# Fitting a nanobody to a HAD family hydrolase

The starting design is a 113-residue nanobody set against loops and short helices of a HAD family hydrolase from Planctomycetota. All structures and binding outcomes here are computed, not measured.

Target sequence: MNIAFDIDDTITRHPVFFALVSQALVQAGHRVLILTFRDEHYRETTEADLHTWGITYDQLICWSMETCDLADIDTWKAEECRRHGVDVFFEDDPDVLARVDAATVCFMPFGSVSKSQKWNLTTARR

Starting nanobody, numbered sequentially along its chain: QVQLQESGGGLVQPGGSLRLSCAASGTNLEISLNGWYRQAPGKERELVASIGYGGSAKYAESVEGRFTISRDNVKNTLYLQMNSLKPEDTAMYYCRDFGRSSWGQGTQVTVSS

Structure prediction before any mutation:
């Protein structure tokens, strides 16, 4: 399977969990993709952070302003999921997930290492 | 914790100008895509401007030539300069760091004669 993870507010809220899951998935012969709005010019910094968190991945897909119009921003992650045949996508932003094809299994992680942030499932942003 | 605080909205006559600010904490705006959305009553949020690496910016057709997005990486603050304002620009304006799912409270812009 092709499994994609967002970085900010996904991996960064649950780094131990995504380290374990990413390693287990790659060891089981699945493809792990990282799909982020972090800019391509910061690829080396982003890869260093993923290494520090212990994330195992096959491909890092970064944002680039050179390839997108304004309208493309809202659909970019959904289009990348389709282009890469993503079967499962972990993403914290419900506006991103609302654009993803219905065939993709989507997970929106809850909880945080920060005590000041709460999730309310009855009022979760759409 | 990521916080985005919008300010600078207000009531202005058609043809007027406003400058919106978005102070960010708990995130580094420079490393990812940022933008300004607006939401008029009864409408969905729409992305009106984005800014990326090196200050590269893109605009919705409805605001191009009138709005200018900018970012101060030292102050970690996003700006929207709005000129030649029209009644159809009336909306709540929100800044966004696209790596994050949280939204600020927004700042109201009202353009009326």
């Amino acid at each position: 399977m092709n499994i994609a993870f967002d970085i900010d507010d996904t991996i960064t809220r649950h780094p131990v969990f995504f380290a374990l899951v990413s390693q287990a998935l790659v060891q089981a012969g699945h493809r792990v993709l990282i799909l982020t709005f972090r800019d391509e010019h910061y690829r080396e910094t982003t890869e260093a952070d993923l290494h520090t968190w212990g994330i195992t991945y096959d491909q890092l897909i970064c944002w680039s302003m050179e390839t997108c119009d304004l309208a493309d921003i809202d659909t970019w992650k959904a289009e990348e999921c389709r282009r890469h045949g993503v079967d499962v996508f972990f993403e914290d932003d419900p506006d991103v997930l609302a654009r993803v094809d219905a065939a993709t299994v989507c997970f929106m992680p809850f909880g945080s290492v920060s005590k000041s942030q709460k999730w309310n499932l009855t009022t979760a942003r759409r | 914790q990521v916080q985005l605080q919008e300010s600078g909205g207000g009531l202005v006559q058609p043809g007027g100008s406003l400058r919106l600010s978005c102070a960010a904490s708990g995130t580094n705006l420079e490393i990812s895509l940022n933008g300004w959305y607006r939401q008029a009553p009864g409408k969905e949020r729409e992305l009106v401007a984005s800014i990326g690496y090196g200050g590269s910016a893109k605009y919705a057709e409805s605001v191009e030539g009138r709005f200018t997005i900018s970012r101060d990486n030292v102050k970690n603050t996003l700006y929207l300069q709005m000129n030649s304002l029209k009644p159809e620009d009336t909306a709540m304006y929100y800044c966004r760091d696209f790596g994050r799912s949280s939204w600020g409270q927004g700042t109201q812009v009202t353009v009326s004669s």

Of the nanobody's three binding loops, CDR1 lies along target Phe37, Arg38 and Asp39, making backbone hydrogen bonds. CDR2 touches target His41, Tyr42, Met65 and Leu70, while CDR3 reaches the target's acidic Asp8, Asp9, Asp92 and Asp93. Each step mutates the parent sequence, meaning the best nanobody so far.

## Step 1

Do S50N, S56I and R96N improve the predicted fit to the target? No, it is about the same, and the parent stays. In CDR2, Asn50 remains peripheral, while Ile56 packs against target Met65, which serine only grazed. In CDR3, Asn96 loses arginine's salt bridge to target Asp93. The pose shifts, and gains may offset losses.

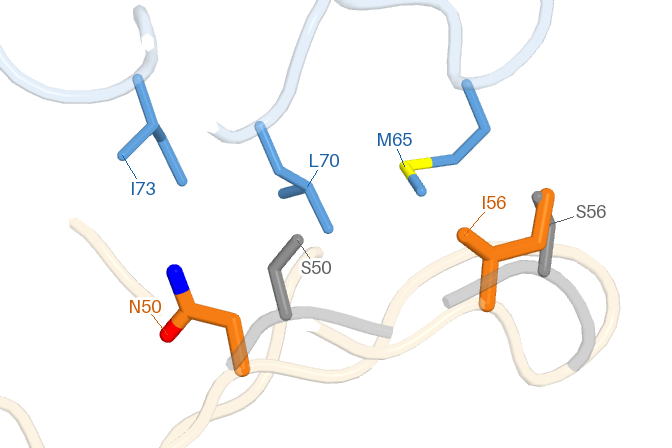
S50N and S56I beside target Met65, Leu70 and Ile73, with old side chains gray, new ones orange and target residues blue. In every panel, a dashed line is a polar contact in that particular model; only those that persist from model to model count as bonds in the text.

## Step 2

Is the K58S, G99F, S101E variant a poorer binder than the parent sequence? Yes, it is predicted to be, and is dropped. Ser58 in CDR2 retains only target Leu70 from lysine's broad contact. In CDR3, Phe99 adds packing on target Phe37 and Arg38, but Glu101 exchanges hydrogen bonds to target Asp92 for likely repulsion from Asp92 and Asp93. The pose also moves, obscuring the cause.

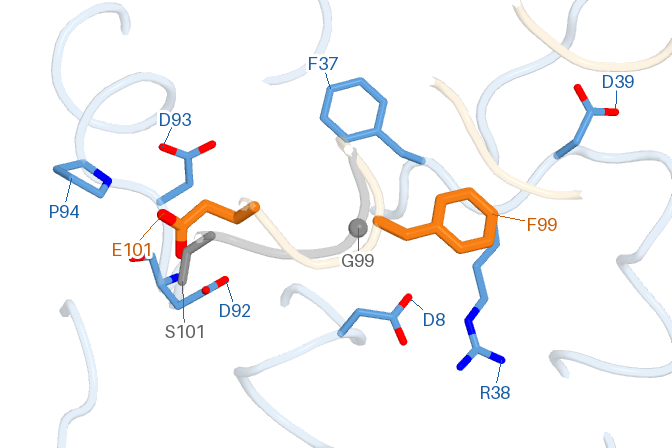
S101E and G99F near target Phe37, Arg38, Asp92 and Asp93.

## Step 3

Is S32G a help, a hindrance or neither for binding? A predicted help, and it joins the parent sequence. Both serine and glycine at this CDR1 position merely brush target Phe37 and Arg38, so contacts do not explain the gain. Glycine's flexibility may let the loop settle.

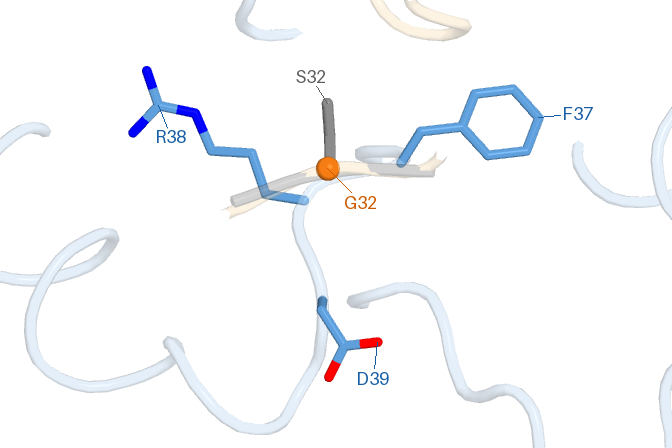
S32G beside target Phe37, Arg38 and Asp39.

## Step 4

Do Y53H and S102P improve the modelled interface? No, predicted binding falls sharply, and the parent stands. His53 in CDR2 keeps tyrosine's packing on target Asp39, His41 and Tyr42, adding a hydrogen bond to Tyr42. CDR3 position 102 makes no lasting contact either way, but neighboring Ser101 loses its packing on target Asp92 and Asp93. Proline may be distorting the loop.

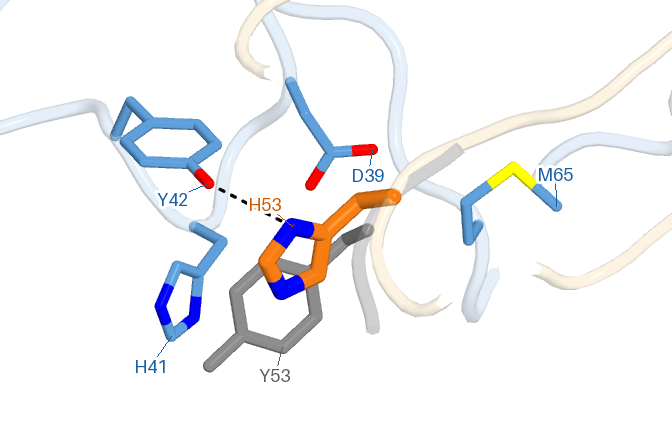
Y53H beside target Asp39, His41 and Tyr42.

## Step 5

Does the L33M, R100M variant bind more poorly than its parent? Yes, far more poorly in the prediction, so it is discarded. Met33 in CDR1 keeps leucine's contact with target Trp63 and Ile73 but loses Phe37. Met100 in CDR3 gives up arginine's salt bridges to target Asp8 and Asp9, plausibly leaving those carboxylates without a polar partner.

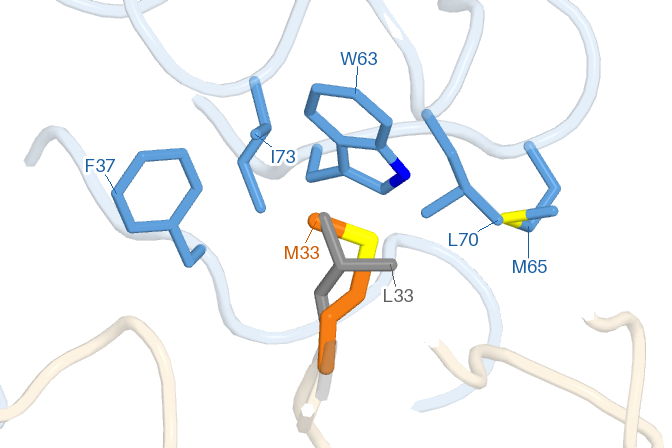
L33M among target Phe37, Trp63 and Ile73.

## Step 6

What is the verdict on G32V, Y53N and S101N? A large predicted hindrance, and none is kept. In the parent, Gly32 lies near target Phe37, Tyr53 packs on target His41 and Tyr42, and Ser101 hydrogen-bonds to target Asp9 and Asp92. The variant cannot be placed reliably, so its contacts offer no explanation.

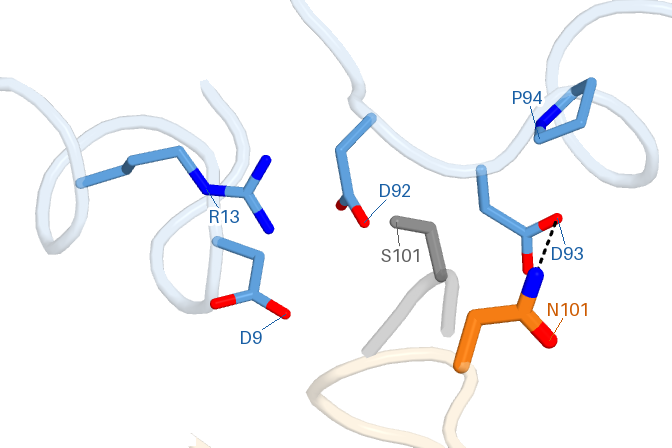
S101N with target Asp9, Asp92 and Asp93.

## Step 7

Does L33V improve predicted complementarity? No, binding is essentially unchanged, and leucine stays. The shorter CDR1 side chain still reaches target Trp63 and Ile73 but misses Phe37. That loss appears tolerable, which points suspicion at R100M in step 5.

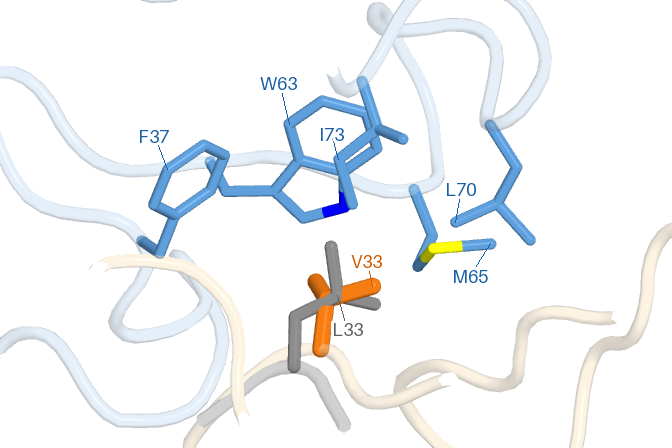
L33V among target Phe37, Trp63 and Ile73.

## Step 8

Is the K58L, F98N variant a poorer binder than the parent sequence? No, it is predicted to be equivalent, and the parent remains. Leu58 in CDR2 extends lysine's packing on target Leu70 to Ala71. Asn98 in CDR3 largely gives up phenylalanine's contact with target Phe37 and Ile73. One hydrophobic contact may compensate for another.

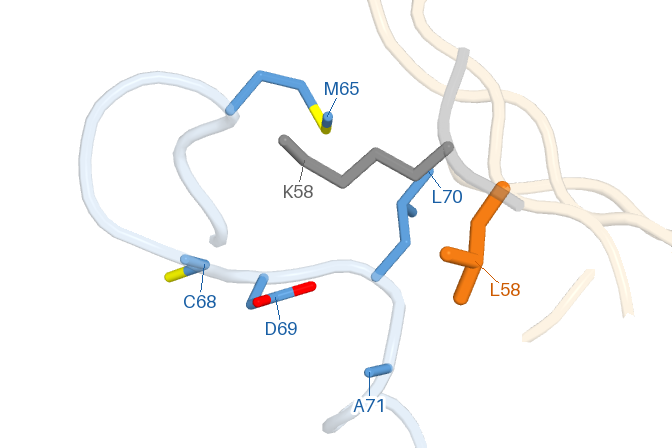
K58L near target Leu70 and Ala71.

## Step 9

Do R96M and R100Y help, hinder or neither? They hinder predicted binding greatly and are set aside. Both CDR3 arginines lose their salt bridges. Met96 scarcely reaches target Asp93, while Tyr100 still packs on target Asp8 and Asp9 and hydrogen-bonds to Asp8 and Lys118. Removing both positive charges beside so acidic a surface may be too costly.

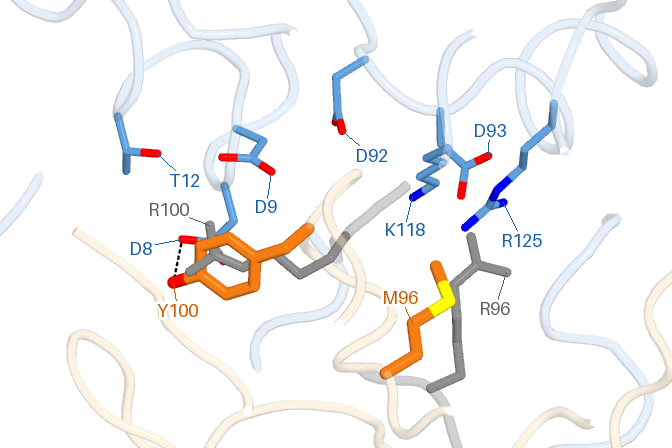
R100Y and R96M near target Asp8, Asp9, Asp93 and Lys118.

## Step 10

Do R100Y and S101Y improve the fit to the target? Yes, predicted binding improves, and both enter the parent sequence. Tyr100 again replaces the salt bridges with a hydrogen bond to target Asp8, keeping the packing. Tyr101 retains serine's backbone bond to target Asp92 and spreads over Asp93, Pro94 and Trp119. The contrast with step 9 could reflect this broader contact, the retained Arg96, or both.

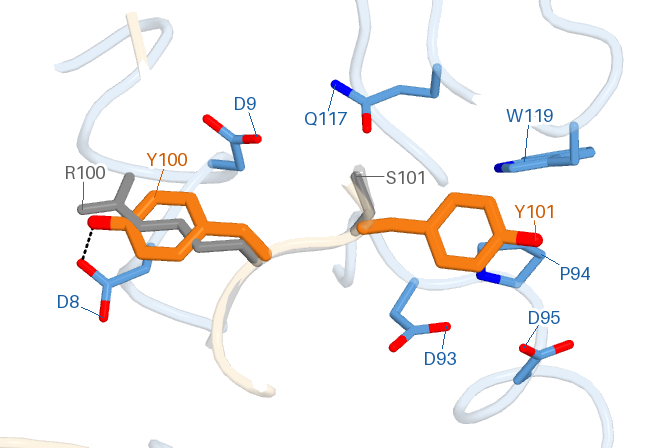
S101Y and R100Y against target Asp8, Asp9, Pro94 and Trp119.

## Step 11

Is the F98S, G99N variant a poorer binder than its parent? Yes, much poorer as modelled, and it is dropped. In CDR3, Ser98 keeps target Phe37 but loses Ile73. Asn99 packs on target Asp8, Phe37 and Arg38 and bonds to the Arg38 backbone, where glycine made little contact. Nanobody Leu33 slips off Phe37, so the added bulk may displace its neighbors.

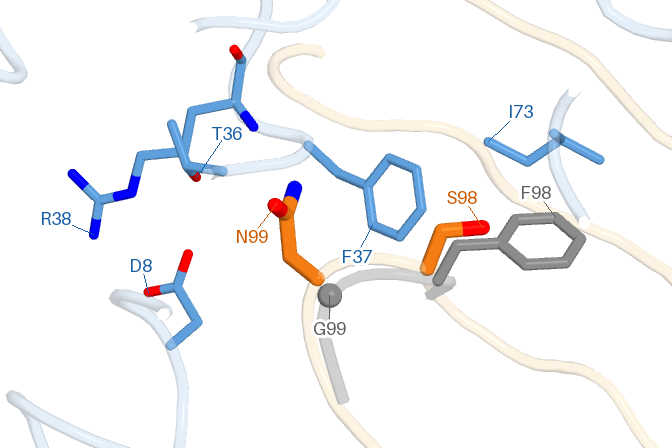
G99N and F98S near target Asp8, Phe37, Arg38 and Ile73.

## Step 12

Is E30D a help, a hindrance or neither? A severe hindrance to predicted binding, so glutamate stays. Glu30 in CDR1 packs against and hydrogen-bonds to target Tyr42. Aspartate, one carbon shorter, does neither, and nanobody Ile31 also loses its hold on target Arg38 and Asp39. With charge unchanged, reach seems to be what matters.

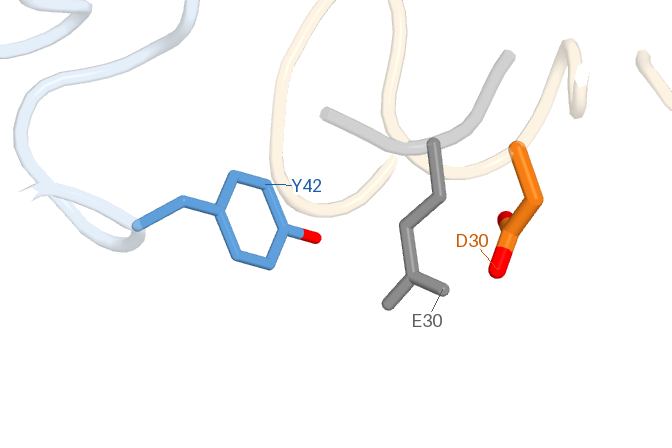
E30D beside target Tyr42.

## Step 13

Do F98Y and Y101R improve complementarity? No, computed binding worsens, and the parent holds. In CDR3, Tyr98 packs on target Phe37 and Ile73 just as phenylalanine does. Arg101 keeps target Asp93 and Pro94 and trades Trp119 for Asp92 and Phe110, but forms no salt bridge. Its charge may be poorly compensated.

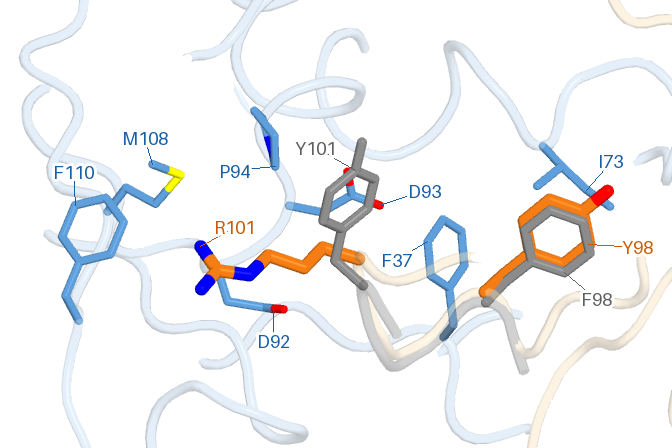
Y101R and F98Y near target Phe37, Ile73, Asp92, Asp93 and Pro94.

## Step 14

Does the G32A, A57S, F98Y variant bind more poorly than the parent sequence? Yes, by a wide predicted margin, and it is discarded. Ala32 in CDR1 and Ser57 in CDR2 remain at the fringe, near target Phe37 and Leu70 respectively, and Tyr98 preserves the ring's packing. Contacts leave the drop unexplained, though F98Y is shared with step 13 and its hydroxyl may suit hydrophobic surroundings poorly.

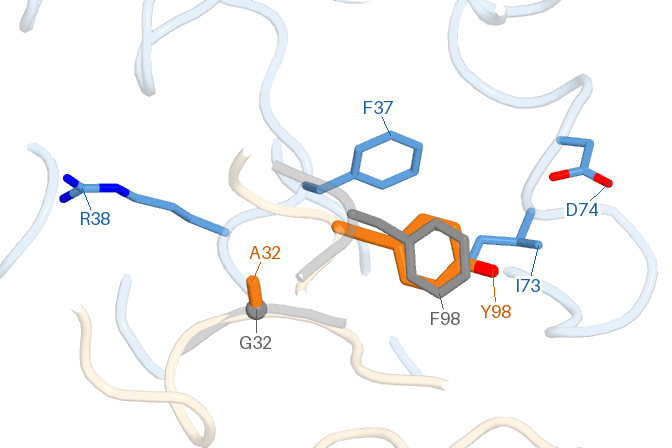
F98Y and G32A near target Phe37, Arg38 and Ile73.

## Step 15

What is the verdict on I31V, A57G and Y101P? A major predicted hindrance, leaving the parent in place. Val31 in CDR1 preserves isoleucine's contacts, and CDR2 position 57 still only skims target Leu70. Pro101 in CDR3 packs on target Asp9, Asp92 and Asp93 but loses Pro94, Trp119 and the backbone bond to Asp92. Proline has no amide hydrogen to donate, making it a plausible cause.

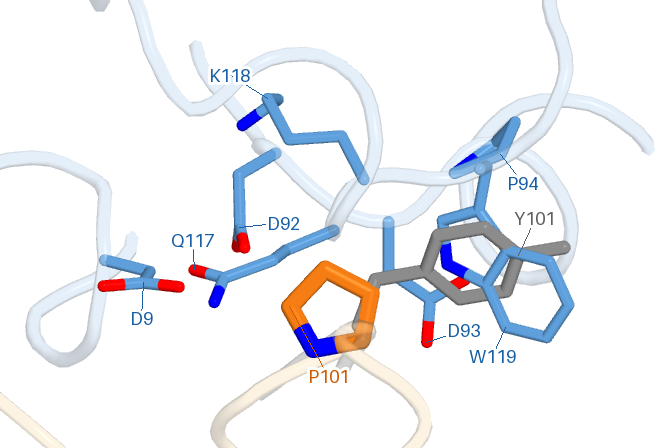
Y101P near target Asp9, Asp92, Asp93 and Pro94.

## Step 16

Do G32S, L33P and G99S improve the modelled interface? Yes, predicted binding improves, and all three are carried forward. In CDR1, the restored Ser32 now packs on target Phe37, and Pro33 keeps leucine's contacts with target Phe37, Trp63 and Ile73. Ser99 in CDR3 settles against target Asp8, and framework Tyr37 regains a hydrogen bond to target Asp74. Proline may stiffen CDR1 usefully, but no mutation can be credited alone.

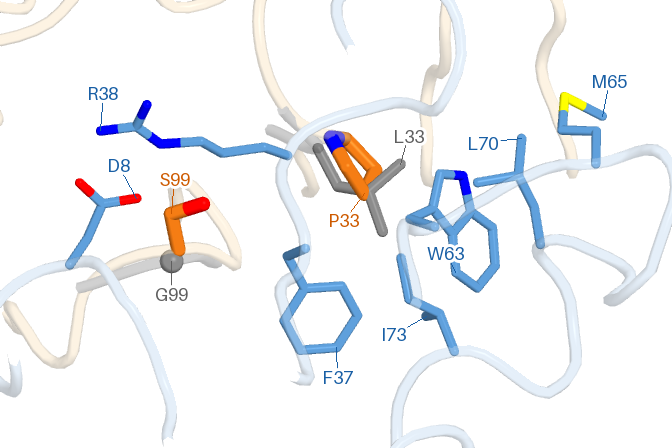
L33P and G99S near target Asp8, Phe37, Trp63 and Ile73.

## Step 17

Is the Y101W variant a poorer binder than its parent? No, the two are predicted to be comparable, and tyrosine stays. Both rings at this CDR3 position cover target Asp93 and Pro94. Tryptophan adds a hydrogen bond to target Asp95 without evident benefit, suggesting the shared packing matters more.

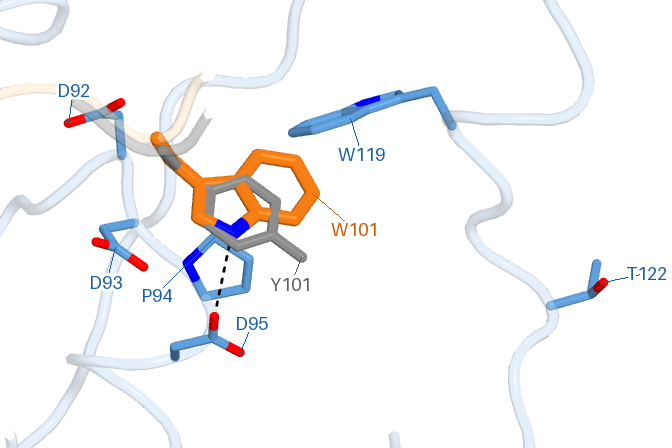
Y101W beside target Asp93, Pro94 and Asp95.

## Step 18

Do G52K and S99R help, hinder or neither? They are a strong predicted hindrance, and neither is kept. Lys52 in CDR2 reaches target Met65, where glycine had almost no contact. Arg99 in CDR3 adds packing on target Phe37 and a salt bridge to Asp8, but approaches the positive Arg38. Repulsion or crowding could outweigh the new contacts.

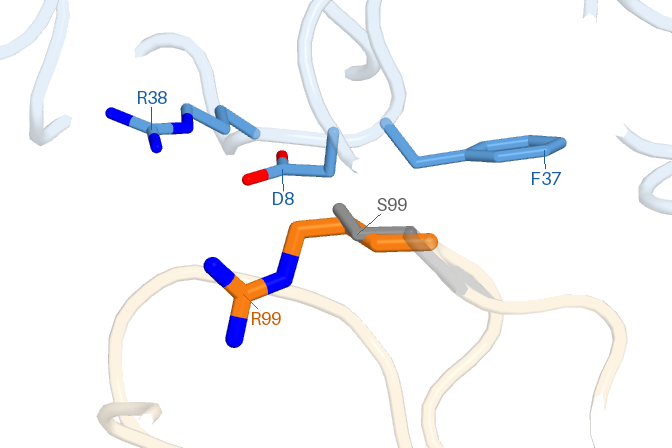
S99R among target Asp8, Phe37 and Arg38.

## Step 19

Do A57T and Y100L improve complementarity? No, predicted binding weakens, and the parent is retained. Thr57 in CDR2, like alanine, hardly meets target Leu70. Leu100 in CDR3 loses tyrosine's hydrogen bond to target Asp8 and most of its packing on Asp8 and Asp9. As with Met100, a nonpolar side chain seems mismatched here.

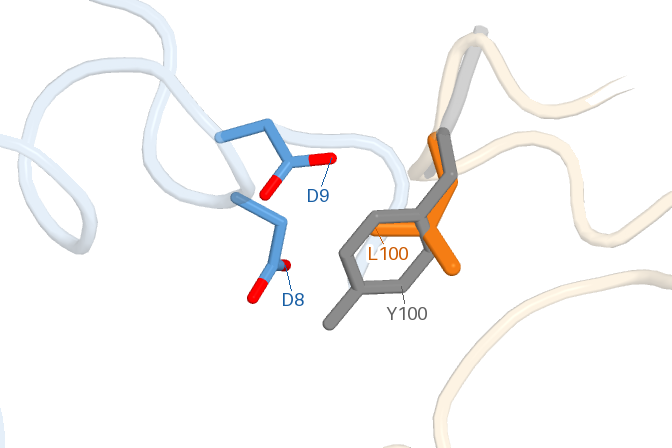
Y100L beside target Asp8 and Asp9.

## What the target wants

The best design comes from step 16 and carries L33P, G99S, R100Y and S101Y, with position 32 back to serine. Its interface is modelled with confidence, and it is predicted to bind far better than the start.

Final nanobody: QVQLQESGGGLVQPGGSLRLSCAASGTNLEISPNGWYRQAPGKERELVASIGYGGSAKYAESVEGRFTISRDNVKNTLYLQMNSLKPEDTAMYYCRDFSYYSWGQGTQVTVSS

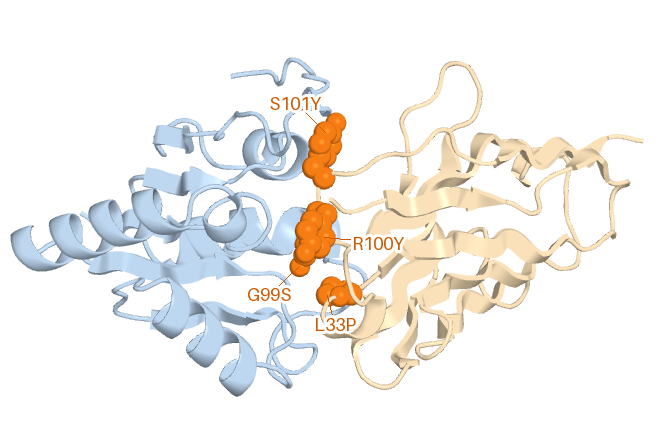
The final complex, with the target pale blue, the nanobody pale orange and side chains that differ from the start as orange spheres.

At the target's acidic patch, the predictions favor a hydrogen-bonding side chain at nanobody position 100, tyrosine in the best design, against target Asp8 and Asp9. They favor tyrosine or tryptophan at 101 over target Asp93 and Pro94. Nanobody Arg96 supplies a salt bridge to target Asp93, although one variant tolerates its loss.

On the hydrophobic patch of target Phe37, Trp63 and Ile73, they favor a compact nonpolar residue at nanobody position 33, with Phe98 alongside. Nanobody Ile31 pairs its backbone with target Asp39, and Tyr53 covers target His41 and Tyr42. Position 30 prefers glutamate to aspartate where tested, though its contact with target Tyr42 is not evident in the final model.

With less certainty, since these mutations come in groups, the predictions discourage anything larger than serine at 99, methionine or leucine at 100, charged residues at 101, tyrosine at 98, and proline at 101 or 102.